# Mutating an antibody Fv against a bacterial host attachment protein

The target, a bacterial host attachment protein or one domain of it: MIWVVNSNSIVCRIHEFYKKGAKLTLVKELQHPENKLKSGDLTADRPGHYQSSHAARGSYSQPSDPKEIKIDNFYREIAKDLDQERCKQSYDELIIIAPPHLNGLLFQHLDKHVKDLVINNIKKDLVHLPDHELIQFLATHAQFHTEI

The starting Fv, numbered sequentially along each chain: VH: QVQLVQSGAEVKKPGSSVKVSCKASGGTFNLGMISWVRQAPGQGLEWMGWIIPNFDTPNYAQKFQGRVIITADESSNTAYMELNSLKSEDTAVYYCAKTGWSEDEEDDSVTAVGLDIWGQGTMVTVSS VL: DIVLTQTPLSLPVSLGDQASISCRSSQSLLLSDGNTYLHWYLQKPGQSPKLLIYKASNRFSGVPDRFSGSGSGTDFTLKISRVEAEDLGVYFCSQEVGLETWTFGAGTKLELK

Computed backbone of the complex, before any changes:
């Protein structure tokens, strides 16, 4: 079973993908409610610039912006879910779709055994594509190997 | 830039079959989604079907169901359209065309734009 | 299948005229994703069709701004603000809704009076 993990800073949609018949079936959707609010509404005071001084300043491995911390936590949750579902054998192969910086964040949190199942890593924001356009995109830009 | 190059013109007898090829070249790794469209002399465009070669998934217009076979060979980046039991009314130019994409470089998003790349067309003449 | 009805079938013009071409769909082409899956193509004599307008109103790359598309739901219009000689040919609307059967209108021939 192929799972397509299609995410940005606001939402993660996970689909089962059936190559034969070219079908996507939504399995789950994870939303990050605070990402729907403007920064000013939640973290009005000084996001990022003075809090980065409290964390090891020369490092980007520890986000200090409250909004960035919440996005990091969202992606930890996604990574944890993918590992739990791997253990349940819900999928055999993964296609990861996320914008470049969030893609890197996800891979920092992924278990090694989950990473080994990734067959495509697409660094785009495709969350707004309807299923039929997402299928067409995968047809054009994804590689589907044949097992030997 | 991606180009679609089709096989040459053919003259066929009624009751026979024709197989038109469509080879993609220039910068694409996958054919993506390929449509076949025909145009009889002096007539409009008629969609025949599409294929997603990477998924081996064809879809046919009802008018051609049972007579058309659309296939592809990903290793050669070539799609094929075979039309069986030819009649004089099948005399037409046959086109292949590829679905295109537009990218927004600021947010790394994309959208489909319709059939942006067309082959040069293949004239098929069915006469006794 | 979704039927597309184009009017007129023939549109005689003089160079510099404004031209307007209609396409009507037998059912709405607006999907729940907010997109309208109607496209416009131009076929010049002896050439393959070329994409002009996608998703009702978006000009494809390299298409002059004298071309505009409008409409929603079932009624669509392609306008040419000032017809030039290179605009002559046959205009087709198409619906490309989903991974389903796609259709073309019968075409509108833009020709000199």
């Amino acid at each position: 079973m192929i799972w397509v993990v299609n995410s940005n800073s606001i939402v993660c949609r996970i689909h089962e993908f059936y190559k034969k018949g070219a079908k996507l079936t939504l399995v789950k959707e994870l939303q990050h409610p605070e990402n729907k609010l403007k920064s000013g509404d939640l973290t009005a005071d000084r996001p990022g610039h003075y809090q980065s001084s409290h964390a090891a300043r020369g490092s980007y491995s520890q986000p200090s912006d409250p909004k960035e911390i919440k996005i990091d936590n969202f992606y930890r949750e996604i990574a944890k879910d993918l590992d739990q579902e791997r253990c349940k054998q819900s999928y055999d192969e993964l296609i990861i779709i996320a914008p470049p910086h969030l893609n890197g964040l996800l891979f920092q949190h992924l278990d090694k055994h989950v990473k080994d199942l990734v067959i495509n890593n697409i660094k785009k924001d495709l969350v707004h594509l309807p299923d039929h356009e997402l299928i067409q995109f995968l047809a054009t830009h994804a590689q589907f190997h044949t097992e030997i | 830039q991606v180009q679609l190059v089709q096989s040459g013109a053919e003259v066929k007898k009624p009751g026979s079959s024709v197989k038109v090829s469509c080879k993609a070249s220039g910068g694409t790794f996958n054919l993506g989604m390929i449509s076949w469209v025909r145009q009889a002399p002096g007539q409009g465009l008629e969609w025949m079907g599409w294929i997603i070669p990477n998924f081996d998934t064809p879809n046919y217009a009802q008018k051609f169901q049972g007579r058309v076979i659309i296939t592809a060979d990903e290793s050669s980046n070539t799609a094929y359209m075979e039309l069986n039991s030819l009649k004089s009314e099948d005399t037409a130019v046959y086109y292949c065309a590829k679905t295109g994409w537009s990218e927004d470089e600021e947010d790394d998003s994309v959208t489909a734009v319709g059939l942006d790349i067309w082959g040069q067309g293949t004239m098929v003449t069915v006469s006794s | 299948d979704i039927v597309l009805t184009q009017t007129p079938l023939s549109l005689p013009v003089s160079l510099g005229d404004q031209a307007s071409i209609s396409c009507r769909s037998s059912q709405s082409l607006l999907l729940s994703d907010g997109n309208t899956y109607l496209h416009w193509y131009l076929q010049k004599p002896g050439q393959s069709p070329k994409l002009l307008i996608y998703k009702a109103s978006n000009r494809f790359s390299g298409v002059p701004d004298r071309f505009s598309g409008s409409g929603s739901g079932t009624d669509f219009t392609l306008k040419i603000s000032r017809v030039e000689a290179e605009d002559l040919g046959v205009y087709f609307c198409s619906q490309e809704v989903g991974l389903e059967t796609w259709t073309f209108g019968a075409g509108t021939k833009l020709e000199l009076k």

All structures and changes in binding described here were computed, and none was measured.

## Trial 1: VH G32→A/F55→H

With VH G32→A/F55→H, computed binding went down. VH F55, in CDR-H2, had nestled among target F17, K19, A22, I135, L138, A139 and F144. The Fv now sat differently, with histidine against target F137 and hydrogen bonded to T140, while VH A32 grazed target Q136. A polar ring probably suited the largely hydrophobic pocket less well, though the alanine may have contributed. The starting design remained the parent.

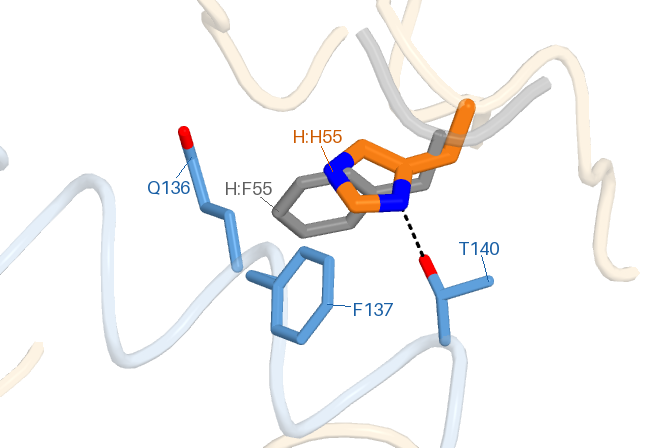
VH F55→H near target Q136, F137 and T140, with the old binder laid onto the new pose (old side chain gray, new orange, target residues blue). Throughout, dashed lines are the polar contacts of just the one model drawn; the description keeps to bonds found in a majority of the models.

## Trial 2: VH F29→V/I52→S

VH F29→V/I52→S left computed binding about the same. In CDR-H2, serine kept the isoleucine's contact with target A139 and added a hydrogen bond to its backbone, and VH M33 and W50 also settled against that residue. In CDR-H1, valine gave up a faint touch on target Q143, and VH N30 lost its bonds to the target backbone at T140 and A142. Gains and losses may have cancelled, and neither mutation was kept.

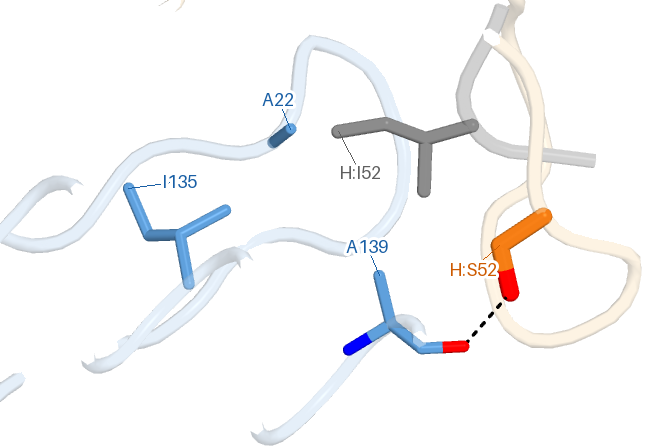
VH I52→S with target A22, I135 and A139.

## Trial 3: VH W101→N

Computed binding held steady after VH W101→N. The CDR-H3 tryptophan had lain across target E133, Q136, F137 and H141, whereas asparagine only brushed F137, T140 and H141. The contacts do not explain why losing so much packing cost so little. The parent kept its tryptophan.

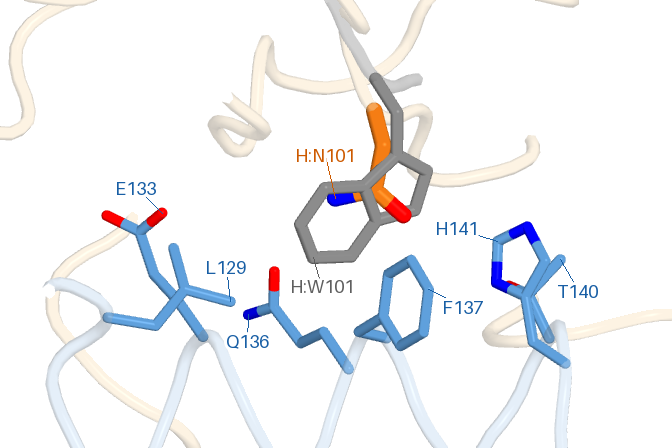
VH W101→N with target L129, E133, Q136, F137, T140 and H141.

## Trial 4: VH F55→E

VH F55→E sent computed binding sharply down. The variant could not be placed reliably on the target, so its contacts were unknown. Glutamate would bring a charge into the pocket lined by target F17, L138 and F144, where shedding its water would be costly. Together with the histidine variant, this suggested that the site favors a nonpolar side chain. The mutation was dropped.

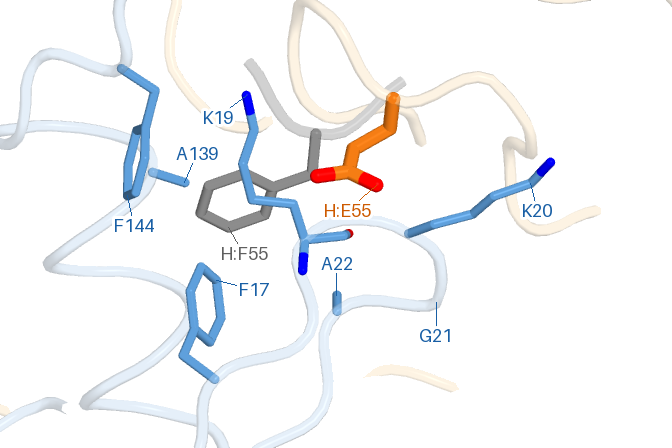
VH F55→E laid onto the parent's pose, with target F17, K19, K20, G21, A22, A139 and F144.

## Trial 5: VL L31→Y/G98→R

For VL L31→Y/G98→R, computed binding fell. Both original residues had just reached target H132. The CDR-L1 tyrosine rested on target P130 and H132, while the CDR-L3 arginine found no lasting partner. Meanwhile VL Y37 lost its hydrogen bond to target H132, VL L99 left target I135, and VH N54 left target F144. The added bulk may have disturbed these contacts, and the pair was discarded.

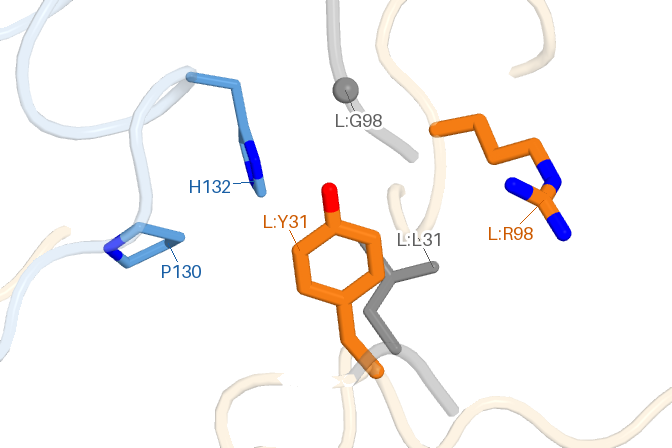
VL L31→Y/G98→R with target P130 and H132.

## Trial 6: VH V110→I and VL F60→A/E96→D/W102→R

Computed binding went up with VH V110→I and VL F60→A/E96→D/W102→R. In CDR-H3, isoleucine kept the valine's contact with target F137, reached L126 and made a backbone hydrogen bond to H128. Its extra carbon plausibly filled that hydrophobic patch better. In CDR-L3, previously uninvolved positions came into play: the backbone of VL D96 bonded to target H132, and VL R102 grazed target Q136. VL position 60 stayed clear of the target.

Elsewhere, VH T99 gained a hydrogen bond to target Q136 and VH W101 traded target H141 for L129, while VH A112 lost its bond to target E133. No single mutation could be credited, and all four entered the new parent.

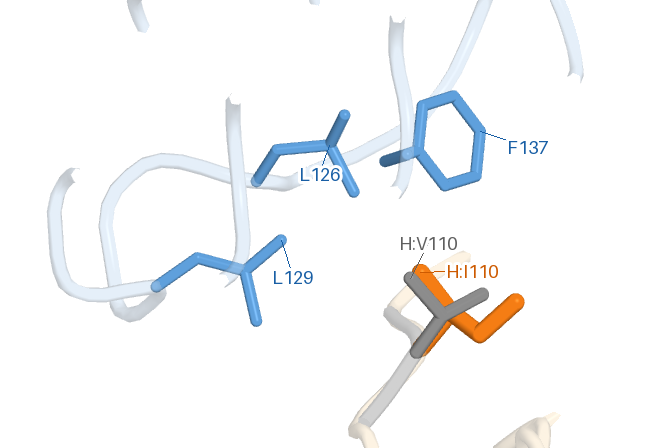
VH V110→I with target L126, L129 and F137.

## Trial 7: VH D107→R and VL T36→S

VH D107→R with VL T36→S raised computed binding. VH position 107, in CDR-H3, only skimmed target D125 before and after, and VL position 36 had no regular contact in either form. VH S109 gained a hydrogen bond to the backbone of target D125, while VH E103 lost its salt bridge to target K124. Replacing a negative charge with a positive one near a target aspartate may have helped, although the contacts did not establish this. Both mutations were carried forward.

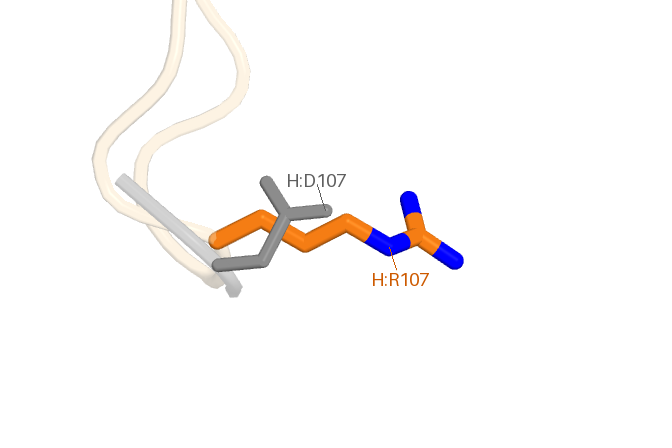
VH D107→R, with no target residue close enough to be drawn.

## Trial 8: VH F29→N/N30→S/G32→M and VL K55→V

After VH F29→N/N30→S/G32→M and VL K55→V, computed binding dropped steeply, and no trustworthy pose emerged. In the parent, VH F29 leaned on target Q143, VH N30 bonded to the target backbone at T140 and A142, and VH G32 sat near target A139 and T140, perhaps with little room for methionine. Valine also could not reproduce the salt bridge from VL K55 to target E133. Any of these could have mattered, and the set was rejected.

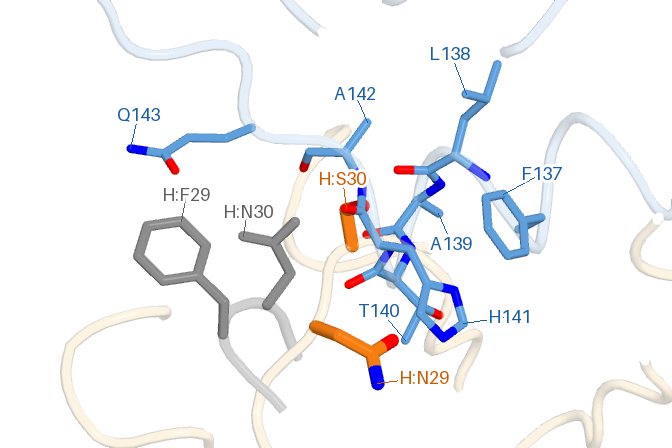
VH F29→N/N30→S laid onto the parent's pose, with target F137 through Q143.

## Trial 9: VH N30→T

VH N30→T made little difference to computed binding. Threonine preserved the hydrogen bond to the backbone of target T140 but not the one to A142, and VH F29 slipped off target Q143. These peripheral contacts appeared dispensable. The parent was unchanged.

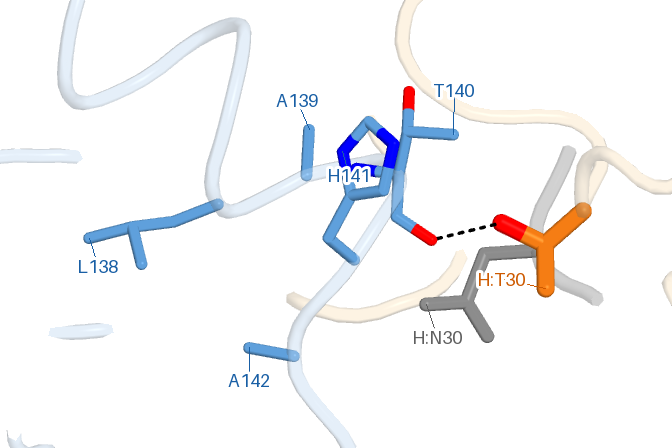
VH N30→T with target L138 through A142.

## Trial 10: VH I110→L

With VH I110→L, computed binding stayed roughly level. Leucine retained the backbone bond to target H128 and the packing on F137, and regained L126, which the isoleucine no longer pressed against in this parent. VH F29 again lost target Q143. The patch seemed to accept either hydrophobic isomer, and isoleucine stayed.

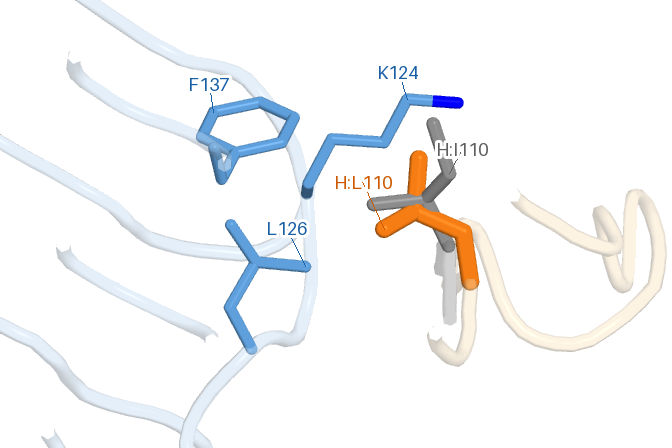
VH I110→L with target K124, L126 and F137.

## Trial 11: VH F29→H/N30→W and VL D33→L/Y37→I

Computed binding hardly moved with VH F29→H/N30→W and VL D33→L/Y37→I. VH position 29 switched from target Q143 to H141, and the tryptophan replaced the asparagine's hydrogen bonds with no stable contact. In CDR-L1, leucine settled on target H128, which aspartate had only brushed, but isoleucine barely reached target E133 where tyrosine had covered P130, H132 and E133. VH N54 also let go of target A142 and F144. The contacts did not account for such tolerance, and nothing was adopted.

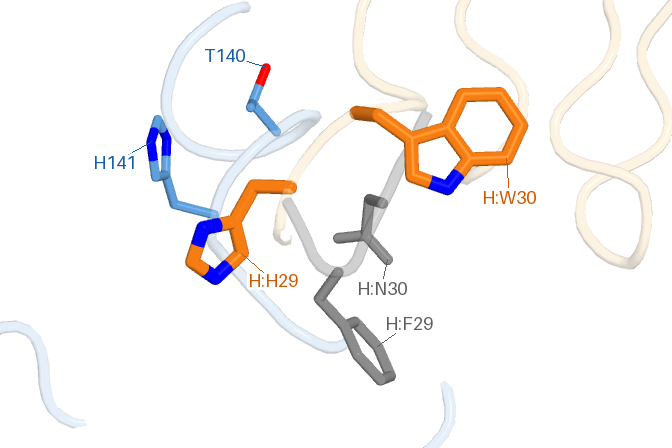
VH F29→H/N30→W with target T140 and H141, the old binder laid onto the new pose.

## Trial 12: VH N54→V/W101→Q and VL Y37→W/G98→S

VH N54→V/W101→Q with VL Y37→W/G98→S lowered computed binding. Valine lay against target A139, abandoning the asparagine's bond to A142 and contact with F144. Glutamine only skimmed the helix that VH W101 had covered. The two VL replacements touched the same target residues as before. Backbone bonds from VH I110 to target H128 and from VL V97 to target H132 disappeared, despite new polar contacts elsewhere. Because VH W101→N alone had been tolerated, the lost tryptophan was not an obvious sole cause. The parent stood.

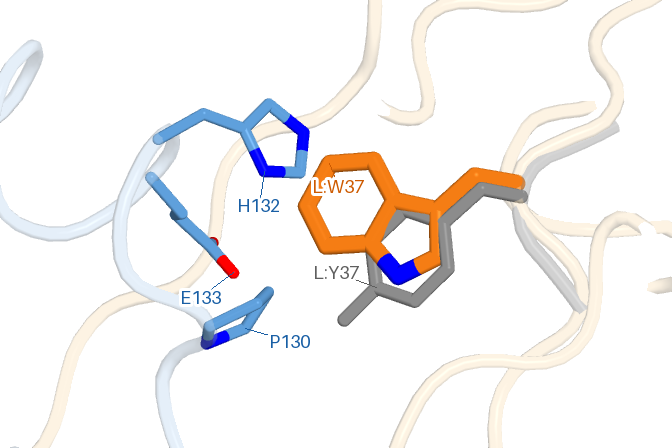
VL Y37→W with target P130, H132 and E133.

## Trial 13: VH N30→Y/M33→N and VL L31→V/R102→N

Computed binding declined with VH N30→Y/M33→N and VL L31→V/R102→N. Tyrosine exchanged the asparagine's hydrogen bonds for packing on target A142 and Q143, and VL V31 still met target P130. Target Q136 lost both the packing of VH M33 and the light touch of VL R102, and VH N54 and T57 lost bonds to the target backbone. Thinner coverage of target Q136 was one possible cause among several. None of the mutations was retained.

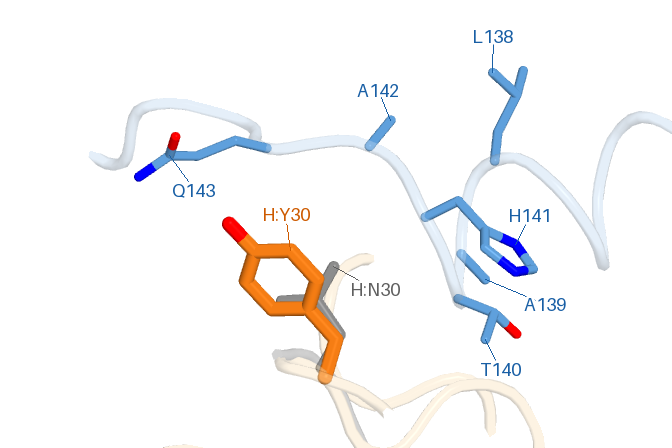
VH N30→Y with target L138 through Q143.

## Trial 14: VL G98→F

VL G98→F produced no clear change in computed binding. Glycine had grazed target H132, but the ring found nothing to rest on, and neighboring VL V97 and L99 lost their contacts with that histidine. Bulk at this position thus appeared tolerable but unproductive, so size alone probably did not explain the fall in trial 5. Glycine was kept.

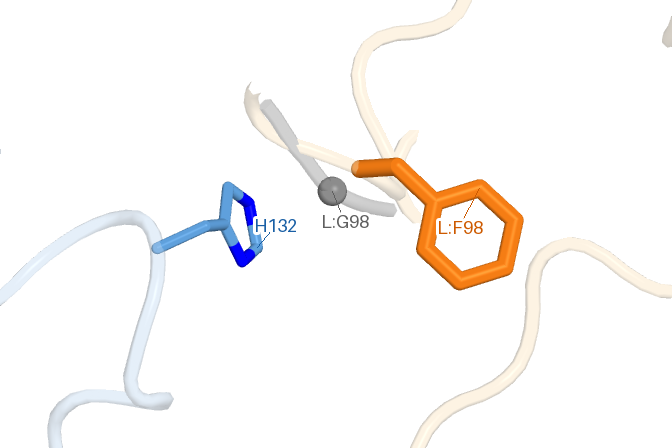
VL G98→F with target H132.

## Trial 15: VH N54→A/D108→N and VL D33→N/G98→S

Computed binding was much the same after VH N54→A/D108→N and VL D33→N/G98→S. Alanine gave up target A142 and F144 and merely brushed K19. VH N108 kept the aspartate's packing on target P100 and its backbone pairing with D125, which needs no charge. VL N33 gained a bond to the backbone of target H128, and VL S98 still grazed target H132. The exchanges may have balanced, and the parent was retained.

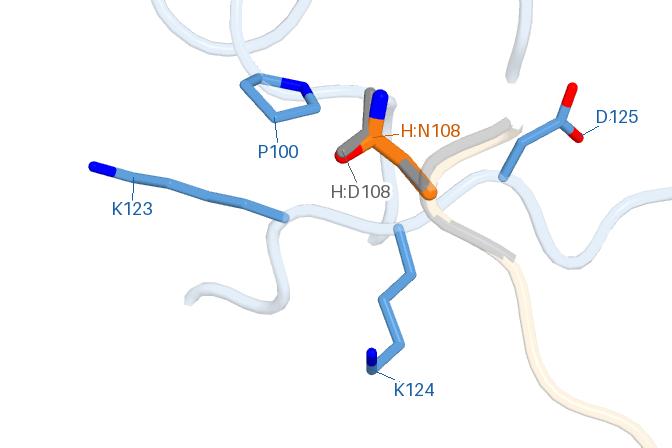
VH D108→N with target P100, K123, K124 and D125.

## Trial 16: VH D108→E and VL D33→E

VH D108→E with VL D33→E left computed binding essentially unchanged. VH E108 still met target P100 and paired with the D125 backbone, and VL E33 remained at the fringe of target H128 and P130. VH I110 added a contact with target K124. The longer acids found no new partners themselves and were not carried forward.

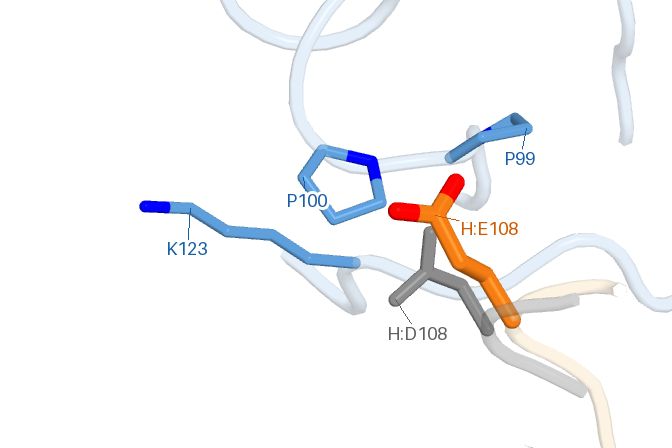
VH D108→E with target P99, P100 and K123.

## Trial 17: VH P58→A

With VH P58→A, computed binding went up. Neither residue had a lasting contact with the target, but the rest of CDR-H2 adjusted. VH N54 gained a hydrogen bond to the backbone of target A139, and the VH D56 backbone bonded to target K20, while VH T57 lost its bond to target K19 and its packing on G21. Removing proline's rigid ring may have let the loop seat better. This variant became the parent.

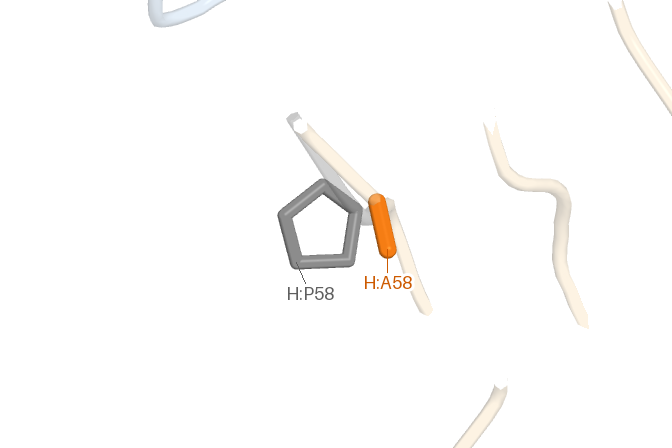
VH P58→A, with no target residue close enough to be drawn.

## The resulting design

The best design carried VH P58→A/D107→R/V110→I and VL T36→S/F60→A/E96→D/W102→R. Its computed binding was far above that of the start, and its interface was modelled with confidence.

Its sequence: VH: QVQLVQSGAEVKKPGSSVKVSCKASGGTFNLGMISWVRQAPGQGLEWMGWIIPNFDTANYAQKFQGRVIITADESSNTAYMELNSLKSEDTAVYYCAKTGWSEDEERDSITAVGLDIWGQGTMVTVSS VL: DIVLTQTPLSLPVSLGDQASISCRSSQSLLLSDGNSYLHWYLQKPGQSPKLLIYKASNRASGVPDRFSGSGSGTDFTLKISRVEAEDLGVYFCSQDVGLETRTFGAGTKLELK

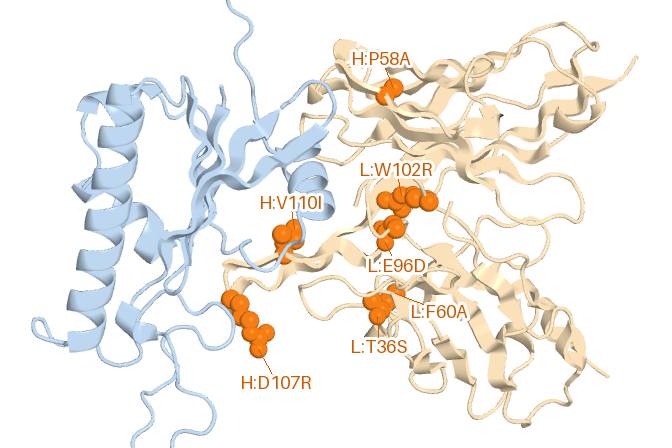
The final complex, with the target pale blue, the binder pale orange and side chains that differ from the start as orange spheres.

## What this target wants from a binder

The predictions favored a nonpolar ring at VH 55, filling the pocket around target F17, A22, L138, A139 and F144. They also favored an aliphatic residue, isoleucine or leucine, at VH 110 against target F137. Beside it, VH 108 to 110 bonded to target D125 and H128, largely through the backbone, and VH 108 accepted aspartate, asparagine or glutamate. Alanine was preferred to proline at VH 58, and arginine at VH 107 was part of a favorable pair.

Along the target helix, the best model placed VH M33 and T99 at Q136, VL L99 on H132, I135 and Q136, and the positive VL K55 against E133. None of these was tested alone. The aromatic VH W101 and VL Y37 covered the same helix, yet each was replaced in a variant with little predicted cost, as were VH F29, N30 and N54.

The predictions argued most clearly against an acid at VH 55, and probably against polar residues there in general. They also cautioned against rebuilding CDR-H1 while removing the VL K55 salt bridge, and showed no reward for larger side chains at VL 98.